# Side-chain requirements for an antibody against a Chlamydiales membrane-associated protein

The site on this Chlamydiales membrane-associated protein posed a mixed chemical problem. Aromatic and aliphatic side chains lay among acidic residues and a polar loop, so an antibody Fv had to cover hydrophobic surface while satisfying nearby hydrogen-bonding groups. All structures, and every gain, loss or lack of effect described here, were computational estimates rather than measurements.

Target sequence: MKFTVAVFGEAEKGSFESAYLCSSLTDLHNNLGHGRDSPSGISLAVQAIMQGYDILFFRVKEEGFFIDSYFFGLHFLNTQTSLTNIIALALPGVGDFNIIEASLALCRKLKSLLLFSDQDLYDFLTFKDA

Starting Fv: VH: QVQLVESGGGVVQPGRSLRLSCAASGFTFSDYDMHWIRQSPGKGLEWVAIIWADGSYSYYADSVKGRFTISRDNSKNTLYLQMNSLRAEDTAVYYCAKGKEDDGVNTGYFGVWGQGTTVTVSS VL: DIQMTQSPSTLSTSVGDRVTITCRASQSINKSLAWYQQKPGKAPKLLIYKASTLQSGVPSRFSGSGSGTEFTLTISSLQPDDFATYYCQQSFNKATFGQGTKLEIK

Antibody residues carry the prefix H: (heavy chain) or L: (light chain), and target residues have none. Numbering is sequential along each chain. Each round was compared with the baseline, the best design up to that point.

## Round 1

Together, L:p.Ser32Gly and L:p.Phe92Ile were predicted to weaken binding greatly. L:Ser32 in CDR-L1 had hydrogen-bonded to Gln80, while L:Phe92 in CDR-L3 had rested against Ala19, Leu21, Leu56 and Phe76. The variant could not be placed reliably on the target. Losing either the hydroxyl or the broad aromatic ring could have been responsible.

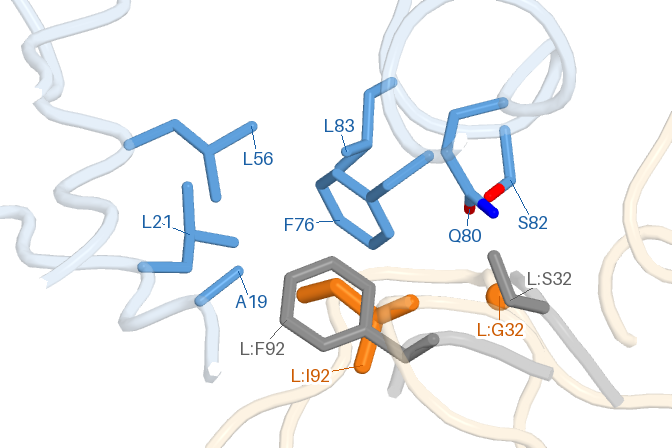
L:p.Ser32Gly and L:p.Phe92Ile beside Ala19, Leu21, Leu56, Phe76 and Gln80, with old side chains gray, new ones orange and target residues blue. The close-ups each come from a single predicted structure, whose polar contacts are dashed; the description keeps to bonds found in a majority of the models.

## Round 2

The pair H:p.Asp33Asn and L:p.Ser28Val was expected to hurt severely. H:Asp33 in CDR-H1 had grazed His75, and L:Ser28 in CDR-L1 had lain against Leu21. No dependable binding geometry emerged, a larger effect than these modest contacts explained.

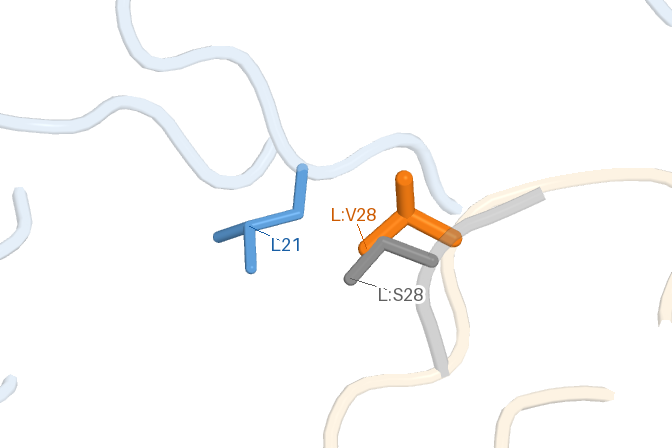
L:p.Ser28Val beside Leu21.

## Round 3

A large predicted weakening of binding followed L:p.Ser91Asn with L:p.Asn93Ser. In CDR-L3, the L:Ser91 backbone had hydrogen-bonded to Gln80, while L:Asn93 had contacted Ser18 and bonded to the Ala19 backbone. The variant's placement was uncertain. Shortening L:Asn93 may have put the target strand out of reach, although neither edit was tested alone.

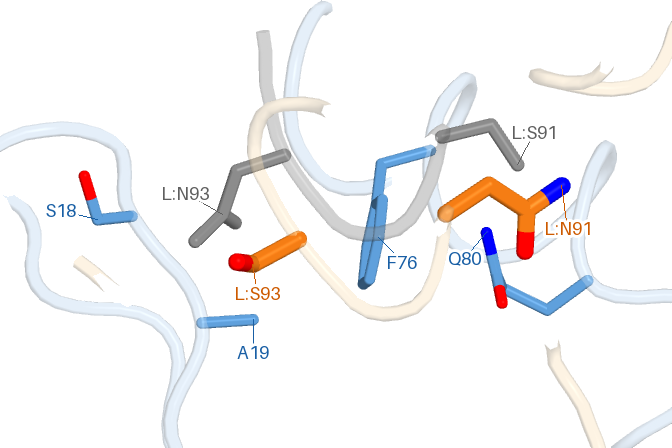
L:p.Ser91Asn and L:p.Asn93Ser near Ser18, Ala19, Phe76 and Gln80.

## Round 4

With H:p.Trp52Asn and L:p.Asn30Thr, predicted binding was essentially unchanged. H:Trp52 in CDR-H2 had covered and hydrogen-bonded to His75, whereas asparagine made no lasting contact. L:Asn30 in CDR-L1 had bonded to the Ser82 backbone and touched Leu83, but threonine only brushed this region. H:Tyr57 also shifted from Asp68 to Phe71. The contacts did not explain why these losses were tolerated.

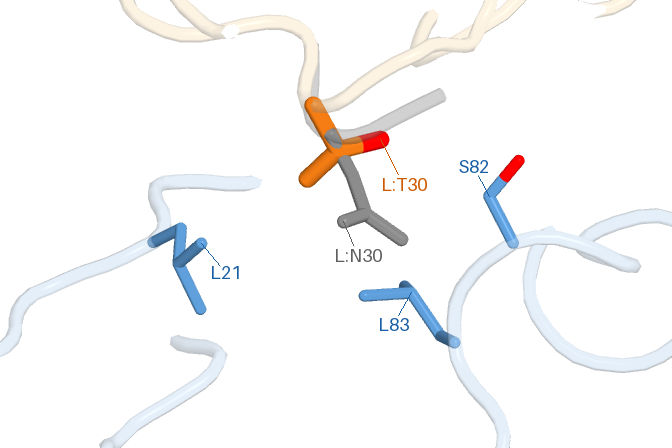
L:p.Asn30Thr near Leu21, Ser82 and Leu83.

## Round 5

Combining L:p.Asn30His with L:p.Ser32Asn was expected to hurt. Histidine kept the Leu83 contact without the bond to Ser82, and L:Asn32 bonded to Ser82 in place of Gln80. L:Lys94 gained a salt bridge with Glu17, but H:Tyr57 left Asp68 and H:Tyr59 lost its hydrogen bond to Glu17. The new polar pairings apparently did not make up for the old ones.

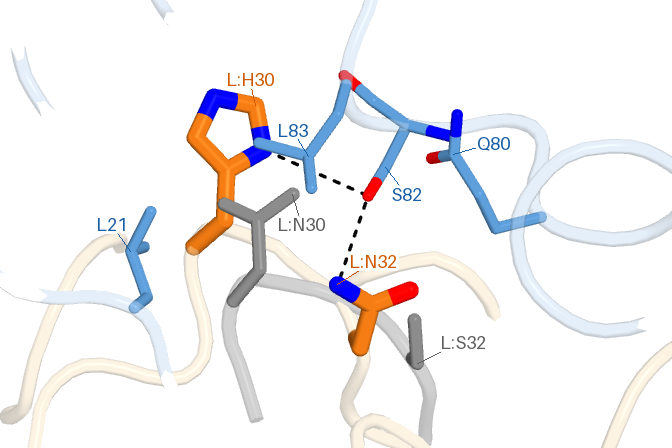
L:p.Asn30His and L:p.Ser32Asn near Gln80, Ser82 and Leu83.

## Round 6

On its own, H:p.Asp102Tyr was predicted to weaken binding sharply. The CDR-H3 aspartate had only skimmed Thr81. Tyrosine lay more fully against it, while H:Val105 lost contact with Asn78. A small carboxylate may have suited this polar loop better than a bulky ring.

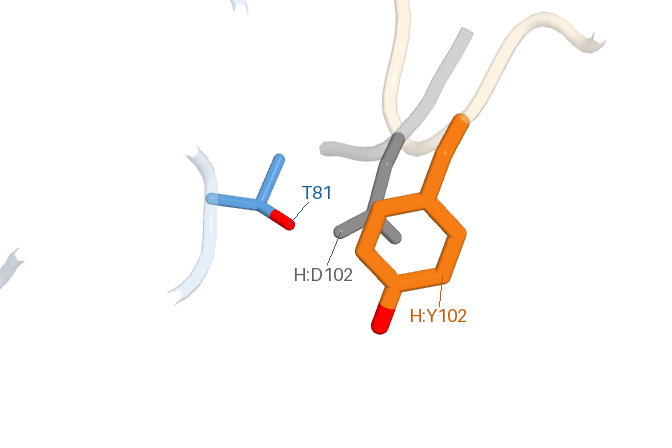
H:p.Asp102Tyr beside Thr81.

## Round 7

H:p.Gly108Arg was expected neither to help nor to hurt appreciably. Where the CDR-H3 glycine had scarcely reached Thr79, arginine leaned on it and hydrogen-bonded to His75. H:Val105 moved from Asn78 to Thr79. The cost of ordering a long, flexible side chain may have offset the added contacts.

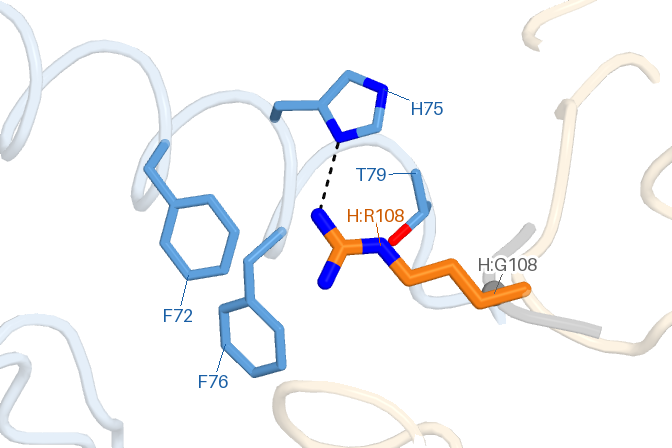
H:p.Gly108Arg near Phe72, His75, Phe76 and Thr79.

## Round 8

Predicted binding weakened greatly with H:p.Ile50Leu and L:p.Phe92Gly, and no reliable complex was obtained. H:Ile50 in CDR-H2 had been marginally in contact with His75, whereas L:Phe92 had covered the hydrophobic patch around Leu56 and Phe76. Uncovering that patch was the likelier cause, consistent with round 1, but the edits were not separated.

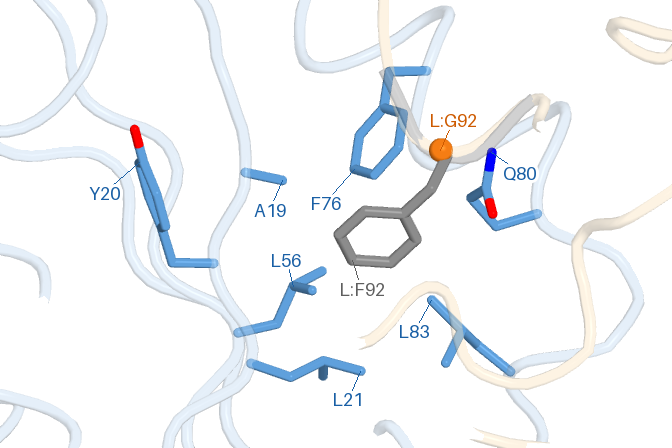
L:p.Phe92Gly, with the variant superimposed on the earlier design's pose, near Ala19, Leu21, Leu56 and Phe76.

## Round 9

H:p.Glu101Asp and L:p.Ala95Pro were together predicted to strengthen binding, and both entered the baseline. Neither position, in CDR-H3 and CDR-L3 respectively, had persistent target contact before or after. Elsewhere, H:Trp52 reached Phe71, H:Asp102 settled against Thr81, and H:Val105 traded Asn78 for Thr79. The benefit was probably indirect, perhaps from a reshaped CDR-H3 or a proline-stiffened CDR-L3, and could not be assigned to either edit.

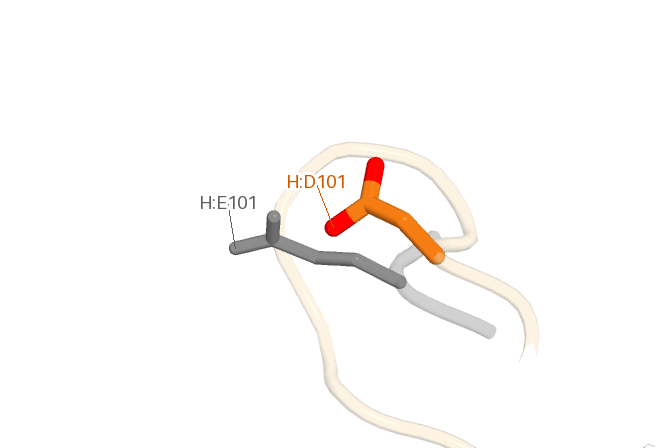
H:p.Glu101Asp, with no target residue close enough to be drawn.

## Round 10

The single edit L:p.Asn30Ile was expected to hurt. Isoleucine touched Leu21, Ser82 and Leu83 but could not reproduce the amide's hydrogen bond to the Ser82 backbone, and L:Phe92 lost contact with Phe76. Since threonine had been tolerated in round 4 without that bond, the larger side chain may have mattered more, by disturbing the fit of L:Phe92.

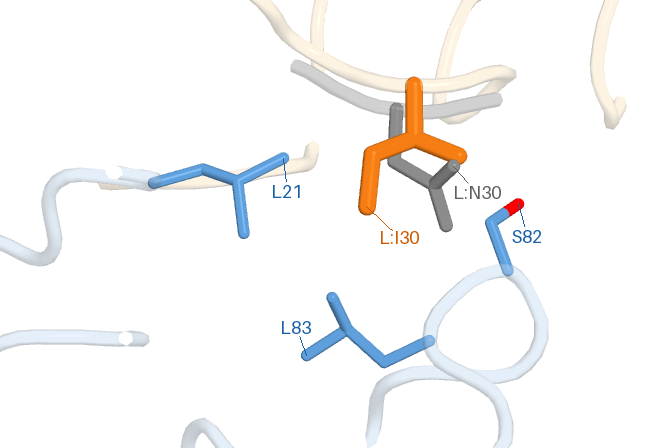
L:p.Asn30Ile near Leu21, Ser82 and Leu83.

## Round 11

Pairing H:p.Tyr59Asp with L:p.Ser32Gly was predicted to weaken binding severely. H:Tyr59 in CDR-H2 had lain against Glu17 and Phe72, and L:Ser32 had bonded to Gln80. The complex could no longer be modelled with confidence. Aspartate would have replaced a ring with a negative charge beside Glu17, while glycine removed the hydroxyl, so either could have contributed.

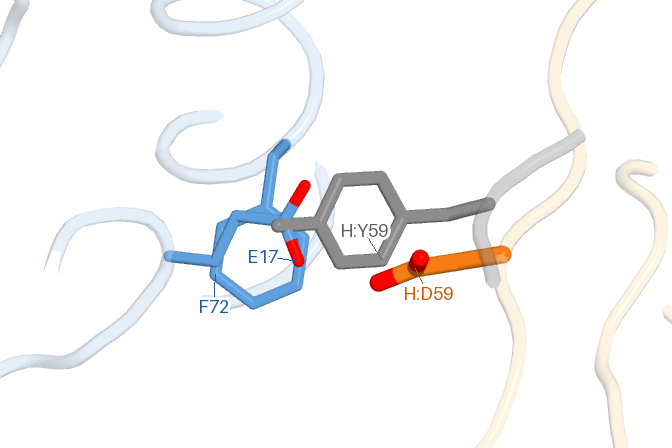
H:p.Tyr59Asp near Glu17 and Phe72.

## Round 12

L:p.Ser32Gln alone was expected to hurt greatly. Serine had hydrogen-bonded to Gln80, and with glutamine the Fv found no reliable position. Glutamine can also form hydrogen bonds, so its length was the probable obstacle. With the glycine and asparagine variants, this suggested a need for a short hydroxyl side chain.

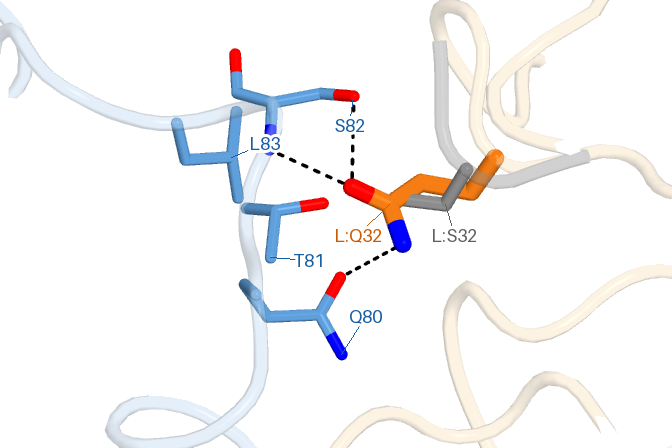
L:p.Ser32Gln near Gln80, Thr81, Ser82 and Leu83.

## Round 13

Binding was predicted to weaken with H:p.Tyr59Leu and L:p.Ser91Trp. Leucine retained the contact with Phe72 but not with Glu17. L:Trp91 preserved the hydrogen bond to Gln80, which came from its backbone, and L:Ser32 gained one to Ser82. Reduced coverage by H:Leu59 or the bulk of tryptophan may have caused the decline.

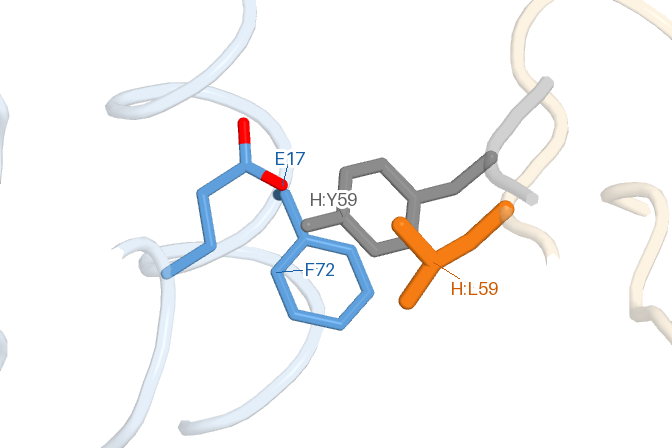
H:p.Tyr59Leu near Glu17 and Phe72.

## Round 14

The CDR-H3 edits H:p.Asp102Leu and H:p.Thr107Asn were expected to hurt badly. H:Asp102 had by now both touched and hydrogen-bonded to Thr81, while H:Thr107 had lightly contacted Thr79 and Thr81. No trustworthy arrangement remained. Leucine could not accept that hydrogen bond, and the result echoed the loss of aspartate in round 6, although H:Asn107 may have contributed.

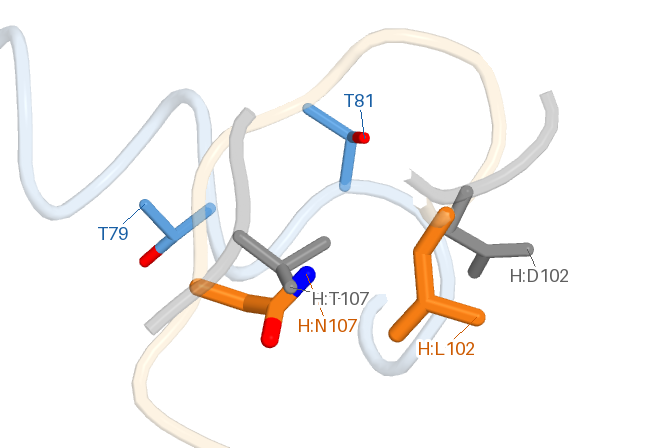
H:p.Asp102Leu and H:p.Thr107Asn near Thr79 and Thr81.

## Round 15

H:p.Tyr57Lys was predicted to strengthen binding and was carried into the baseline. The CDR-H2 tyrosine had rested on Asp68 and Phe72, whereas lysine formed a salt bridge with Asp68 and lay against Phe71. H:Tyr59 left Glu17 and gained a hydrogen bond to the Asp68 backbone. Lysine probably suited this helix because it offered a positive tip to the acid and a hydrocarbon stem to the ring.

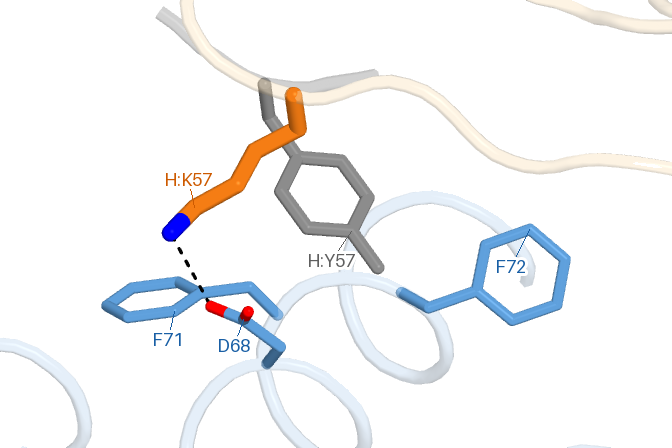
H:p.Tyr57Lys near Asp68, Phe71 and Phe72.

## Round 16

In CDR-L1, L:p.Gln27Arg with L:p.Asn30Leu was expected to hurt. Arginine kept glutamine's hydrogen bond to the Ala19 backbone and its contact with Tyr20. Leucine touched Leu21 as well as asparagine's partner, Leu83. L:Ser32 gained a bond to Ser82, but H:Asp102 lost its bond to Thr81. The resemblance to round 10 pointed to L:Leu30 without isolating it.

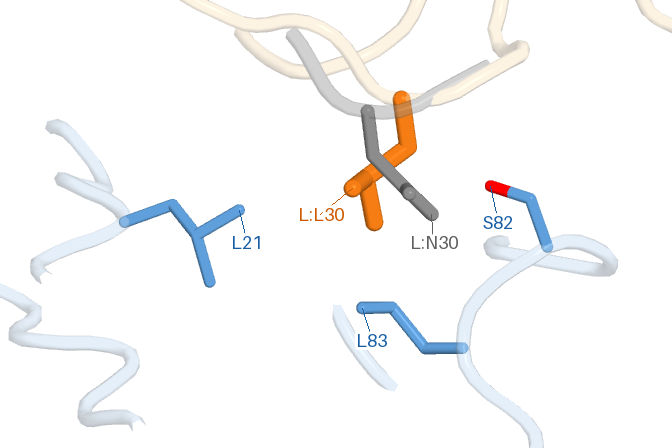
L:p.Asn30Leu near Leu21, Ser82 and Leu83.

## Round 17

H:p.Gly104Asp left predicted binding about the same and was not retained. Neither glycine nor aspartate at this CDR-H3 position held a contact with the target, which probably explained the tolerance.

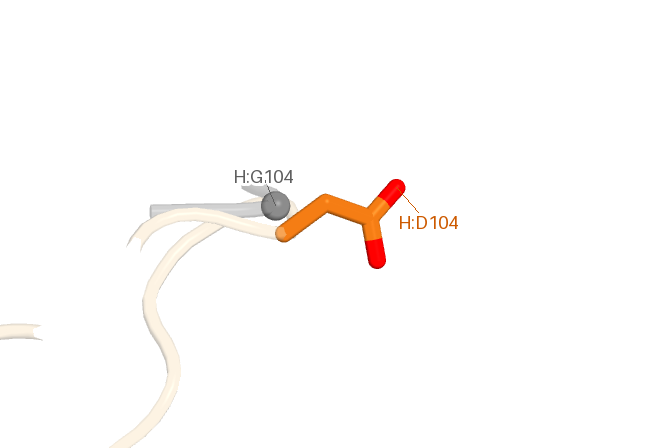
H:p.Gly104Asp, with no target residue near enough to appear.

## Final design

The best design, from round 15, combined H:p.Tyr57Lys, H:p.Glu101Asp and L:p.Ala95Pro. Its interface was modelled with confidence, and it was predicted to bind more strongly than the starting Fv.

Final Fv: VH: QVQLVESGGGVVQPGRSLRLSCAASGFTFSDYDMHWIRQSPGKGLEWVAIIWADGSKSYYADSVKGRFTISRDNSKNTLYLQMNSLRAEDTAVYYCAKGKDDDGVNTGYFGVWGQGTTVTVSS VL: DIQMTQSPSTLSTSVGDRVTITCRASQSINKSLAWYQQKPGKAPKLLIYKASTLQSGVPSRFSGSGSGTEFTLTISSLQPDDFATYYCQQSFNKPTFGQGTKLEIK

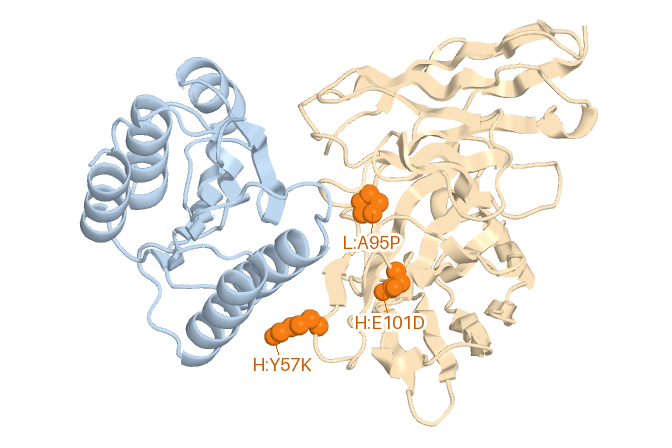
The whole final complex, with the target pale blue, the binder pale orange and side chains that differ from the start shown as orange spheres.

## What the predictions favored

On the light chain, the predictions favored a short hydroxyl at L:Ser32, facing Gln80. They also supported an aromatic ring at L:Phe92 over Ala19, Leu56 and Phe76, and an amide at L:Asn93 reaching the Ala19 backbone, although these two were only edited in pairs. L:Asn30 appeared best kept small and polar.

On the heavy chain, they favored a positive charge at H:Lys57 opposite Asp68, a ring at H:Tyr59 against Phe72, and a small acidic side chain at H:Asp102 beside Thr81. H:Asp101 and L:Pro95 were expected to help as a pair without directly engaging the target.

The edits to avoid were lengthening or removing the L:Ser32 side chain, shrinking L:Phe92, and placing bulky hydrophobic groups at L:Asn30 or H:Asp102. Extra contact alone did not reliably strengthen predicted binding, whereas matching the charge of Asp68 did.